Engineer: The binder covers a surface of helices and loops on a peptidoglycan domain protein, mixing arginines, acidic residues and a hydrophobic patch.

Target: MDFDEAFERLIGHEGGFVDHPDDPGDATNWGITERVAREQGYTGQMRDMPRSTAREIYRRAYWQRARADQYDPAIGFQLFDAAVNHSIGTAIRFLQRAVGVADDGAVGPVTLQAIAAMPVPDVLARFNAERLEFYTELSTWPSFGKGWVRRVAGNLRYQAEDA

Starting binder: MSKEELKKEYIEALKEGYDVYVKLKKDPNNKKLLKKRDKVAKKLKKLLKQFKEFGATSEFFDLAEMELAKFITPGINLGDLMRIFEDAVLNR

Analyst: The binder meets that surface mainly through helices 3 and 4 and the loop between them. Every structure and outcome here is predicted, not measured. Each mutant is compared with the parent sequence, meaning the best design so far.

Engineer: What does Lys26Asn/Ile72Val do?

Analyst: The modelled interaction gets weaker. Lys26 on helix 1 only grazes target Asp22, but the loop's Ile72 rests against target Thr140, Phe144 and Trp148. The shorter valine may fill that patch less well, though the mutant cannot be placed reliably.

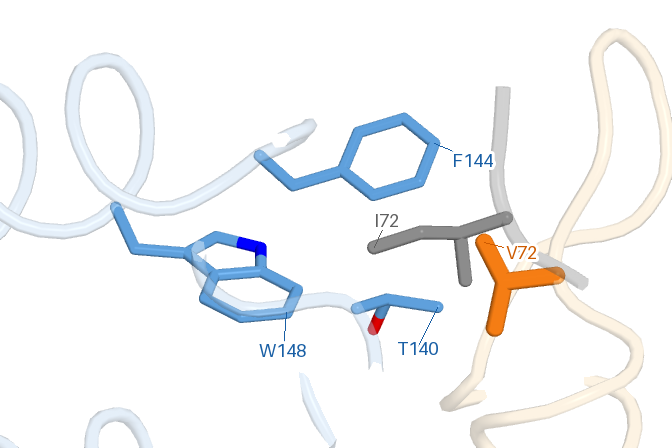
Ile72Val, with the old side chain gray, the new one orange, and target Thr140, Phe144 and Trp148 blue. In every panel, a dashed line is a polar contact in that particular model; the description keeps to bonds found in a majority of the models.

Engineer: And Lys25Leu/Glu65Ser?

Analyst: Predicted binding is much weaker. Lys25 on helix 1 forms a salt bridge with target Asp26, and Glu65 on helix 3 hydrogen-bonds to target His86 and Thr90. Leucine lacks the charge and serine probably the reach, but the mutant's placement is uncertain.

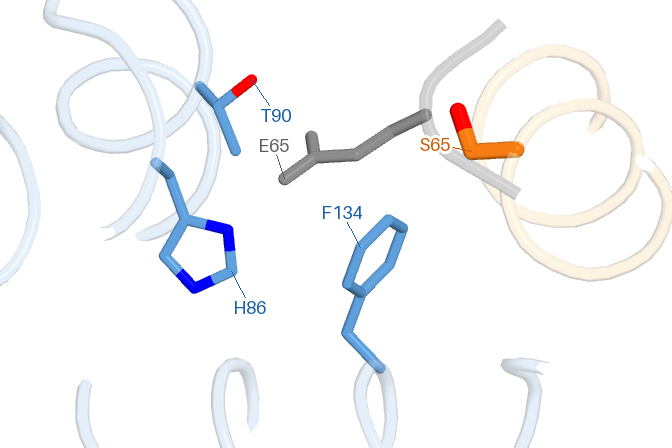
Glu65Ser, overlaid on the parent's pose, with target His86, Thr90 and Phe134.

Engineer: What about Leu34Lys/Met66Lys?

Analyst: The modelled interaction strengthens, making this the parent sequence. On helix 3, Lys66 keeps methionine's packing against target Phe134, Glu137 and Leu138 and adds a salt bridge to Glu137. That likely explains the gain, since position 34 on helix 2 makes no lasting contact.

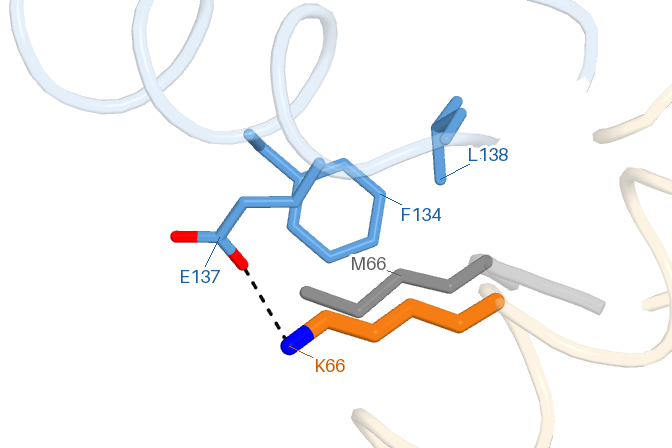
Met66Lys with target Phe134, Glu137 and Leu138.

Engineer: How does Ile76Glu/Asp80Asn fare?

Analyst: Much weaker, in the model. Loop position 76 still brushes target Asp26, now with a potentially repulsive charge. On helix 4, position 80 loses its charge and shifts from target Arg35 to Thr33. Binder Ile72 also loses target Trp148.

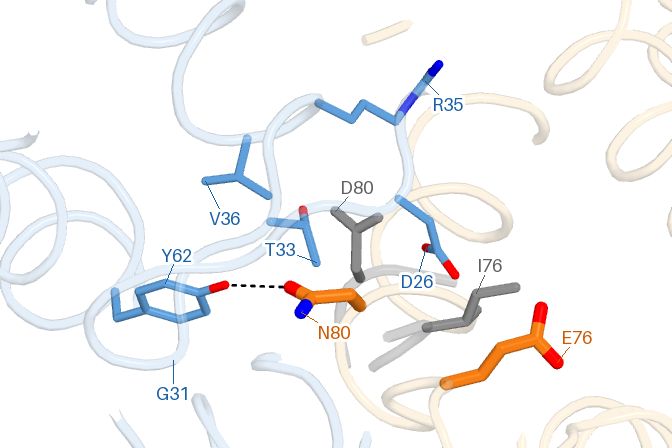
Ile76Glu/Asp80Asn with target Asp26, Thr33 and Arg35.

Engineer: And Gln50Glu/Gly75Tyr?

Analyst: Predicted binding gets stronger, and both replacements carry forward. In the loop, glycine's backbone hydrogen bond to target His20 gives way to a tyrosine lying against target Val18 and His20. The added packing plausibly helps, while position 50 on helix 2 stays off the interface.

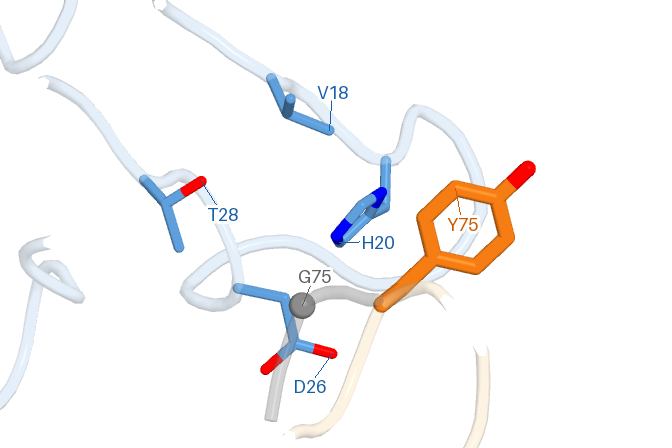
Gly75Tyr with target Val18 and His20.

Engineer: What happens with Lys66His/Thr73Tyr?

Analyst: The modelled interaction weakens sharply, with no dependable pose. Histidine probably cannot keep lysine's bridge to target Glu137, and tyrosine may crowd the loop where Thr73 skims target Phe144.

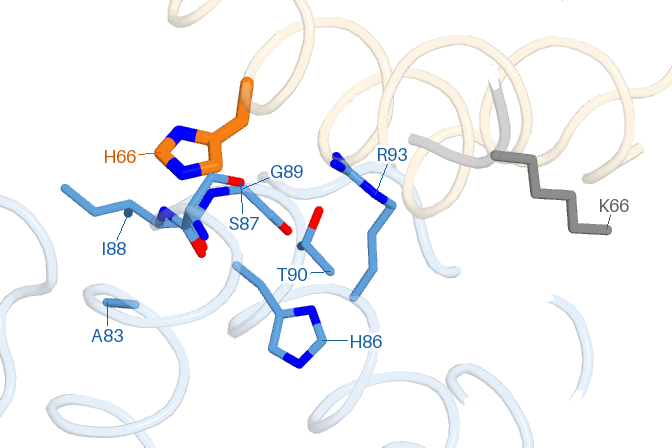
Lys66His, overlaid on the parent's pose, with target His86, Thr90 and Arg93.

Engineer: And Thr73Glu/Tyr75Gly?

Analyst: Expected binding is far weaker. The ring that lies on target Val18 and His20 disappears, and a charge replaces the threonine near target Phe144. Either could matter, and the new contacts are unresolved.

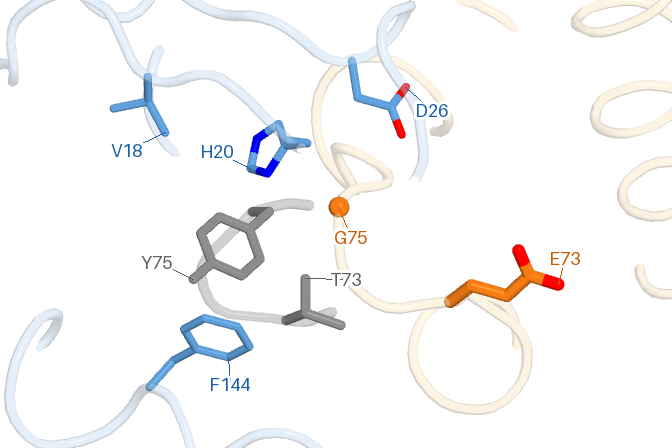
Thr73Glu/Tyr75Gly with target Val18, His20 and Phe144.

Engineer: What does Phe61His/Arg83Met do?

Analyst: It weakens the modelled interaction. On helix 3, either ring at position 61 leans on target Arg93. On helix 4, Met83 trades arginine's salt bridge with target Glu39 for packing against Tyr62, and binder Gly79 loses its backbone hydrogen bond to target Asn85. Those polar losses may outweigh the packing.

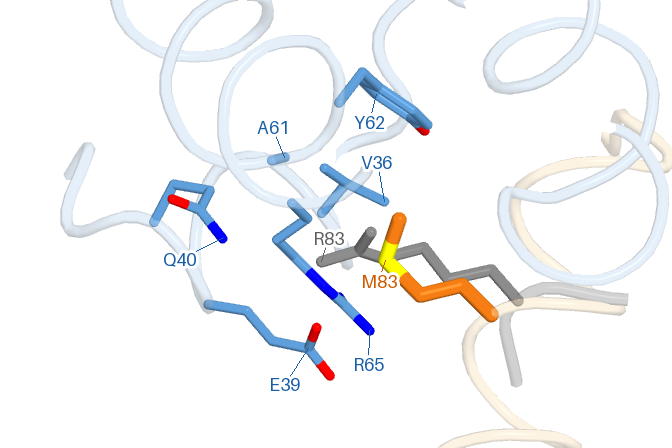
Arg83Met with target Val36, Glu39 and Tyr62.

Engineer: How about Tyr75Gly/Ala88Glu?

Analyst: Predicted binding is about unchanged, so the parent sequence stays. The tyrosine's packing goes, but Glu88 on helix 4 bridges to target Arg35, where alanine had no steady contact, and binder Thr73 hydrogen-bonds to target Asp23. These gains may offset the missing ring.

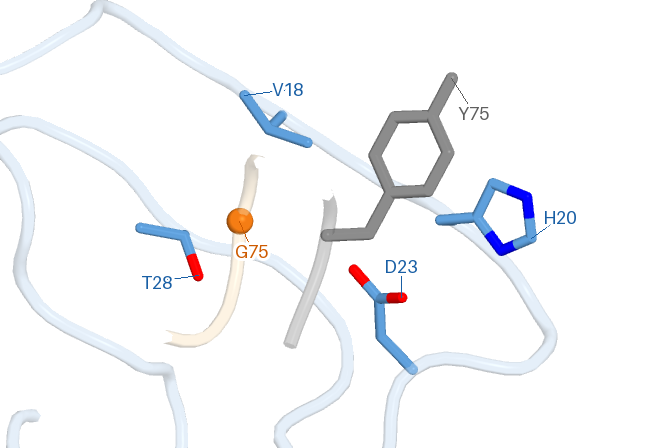
Tyr75Gly with target Val18, His20, Asp23 and Thr28.

Engineer: And Ala69Tyr/Lys70Thr?

Analyst: The modelled interaction becomes much weaker. On helix 3, Tyr69 reaches target Phe134 and Trp148 but lacks alanine's backbone hydrogen bond to Thr140. Binder Ile72 loses target Thr140 and Trp148, suggesting that the ring displaces it. Position 70 stays peripheral.

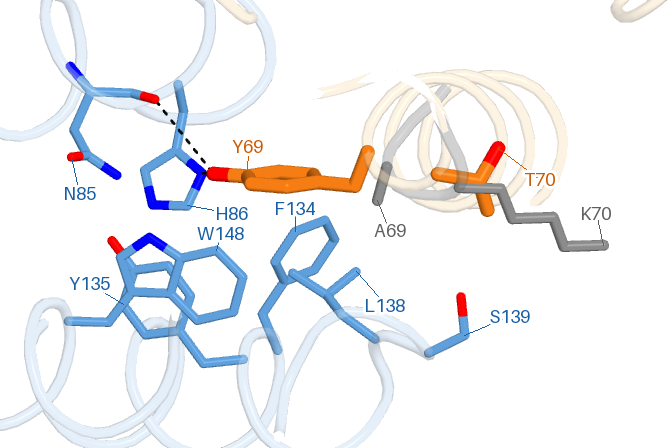
Ala69Tyr/Lys70Thr with target Phe134, Leu138, Ser139 and Trp148.

Engineer: What about Gly79Leu/Met82Asn?

Analyst: Computed binding weakens greatly. On helix 4, Leu79 meets target Tyr62 and Val84, but glycine's backbone bond to target Asn85 is gone, perhaps because a side chain holds the chains apart. Asn82 gains a hydrogen bond to the backbone of target His86, which methionine only brushed, without rescuing the mutant.

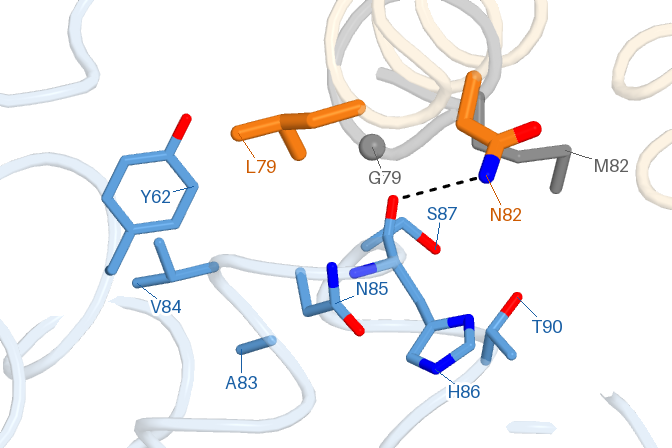
Gly79Leu/Met82Asn with target Tyr62, Val84, Asn85 and His86.

Engineer: And Thr73Glu/Arg83Lys?

Analyst: A far weaker interaction is predicted. Glu73 has no steady contact, while Lys83 keeps the bridge to target Glu39 but sits near the positive Arg35 as well as Arg65. Binder Ala69 loses target Leu138 and Thr140. Both mutants with Glu73 fare badly, though neither isolates it.

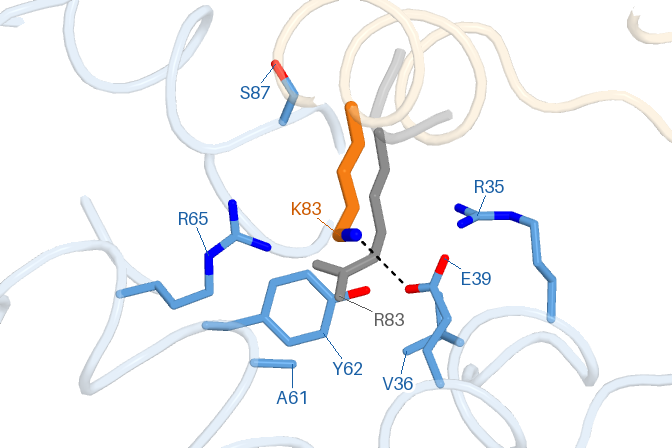
Arg83Lys with target Arg35, Glu39 and Arg65.

Engineer: What does Tyr10His/Thr57Ile do?

Analyst: The modelled interaction gets stronger, giving a new parent sequence. Ile57 on helix 3 settles against target Asp104, a contact threonine lacked. That is the likelier cause, because position 10 on helix 1 has no steady target contact either way.

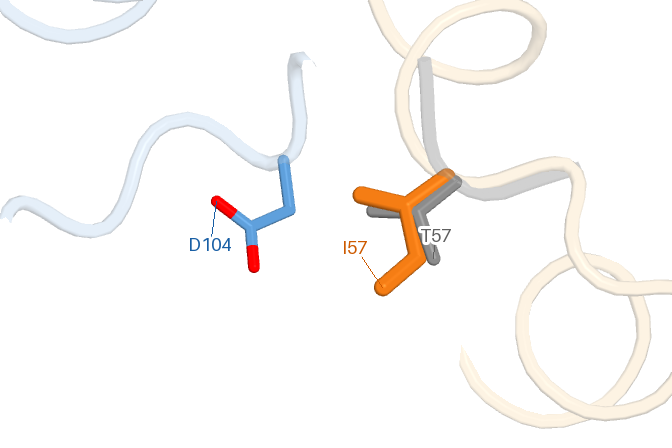
Thr57Ile with target Asp104.

Engineer: And Thr73Arg/Ile76Gln?

Analyst: Predicted binding holds about level, and the parent sequence is kept. Arg73 forms salt bridges with target Asp23 and Asp26, while position 76 remains marginal. However, binder Ala69 loses its bond to target Thr140 and binder Ile72 leaves target Trp148, which may cancel the gain.

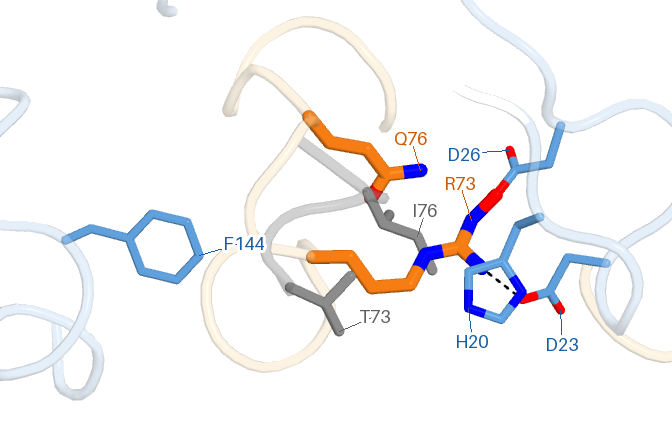
Thr73Arg/Ile76Gln with target His20, Asp23, Asp26 and Phe144.

Engineer: How does Asp62Ile/Glu65Arg fare?

Analyst: The modelled interaction is much weaker, and no reliable pose emerges. On helix 3, isoleucine cannot keep Asp62's salt bridge with target Arg97, and arginine reverses the charge facing target His86 and Thr90. Both losses plausibly contribute.

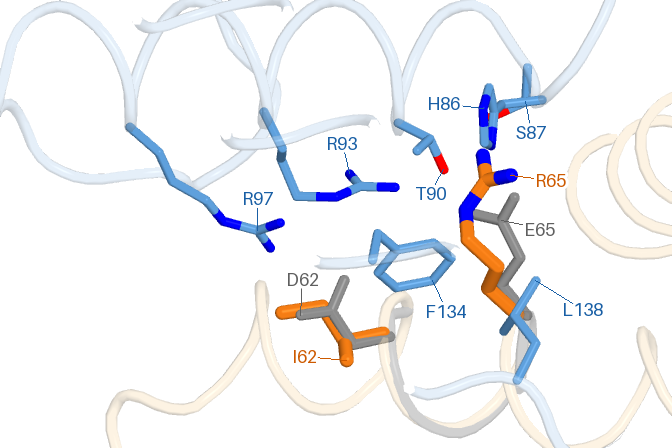
Asp62Ile/Glu65Arg, overlaid on the parent's pose, with target His86, Thr90 and Arg97.

Engineer: Which design is best overall?

Analyst: The one carrying Tyr10His/Leu34Lys/Gln50Glu/Thr57Ile/Met66Lys/Gly75Tyr. Its interface is confidently predicted, and its modelled interaction is far stronger than the starting binder's.

Final binder: MSKEELKKEHIEALKEGYDVYVKLKKDPNNKKLKKKRDKVAKKLKKLLKEFKEFGAISEFFDLAEKELAKFITPYINLGDLMRIFEDAVLNR

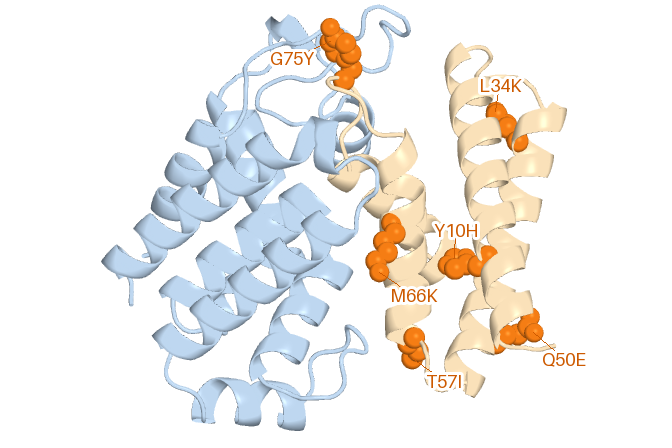
The final complex, with the target pale blue, the binder pale orange and the replaced side chains as orange spheres.

Engineer: So what does this target want from a binder?

Analyst: Replacements come in pairs here, so individual roles are inferred. On helix 3, the predictions favor acidic Asp62 facing target Arg97, and Glu65 facing target His86 and Thr90. They also favor a long, positive Lys66 beside target Glu137, and hydrophobic Ile57 against target Asp104.

Small Ala69 appears to leave room for Ile72 on target Phe144 and Trp148. Aromatic Tyr75 suits target Val18 and His20, though other contacts may substitute. On helix 4, Gly79 allows backbone pairing with target Asn85, and Arg83 reaches target Glu39.

The predictions argue against bulk at binder positions 69 and 79, acids at 73 and 76, and shortening Ile72. They also discourage stripping the charged contacts at 25, 62, 65, 66 and 83, or adding contacts that dislodge existing ones.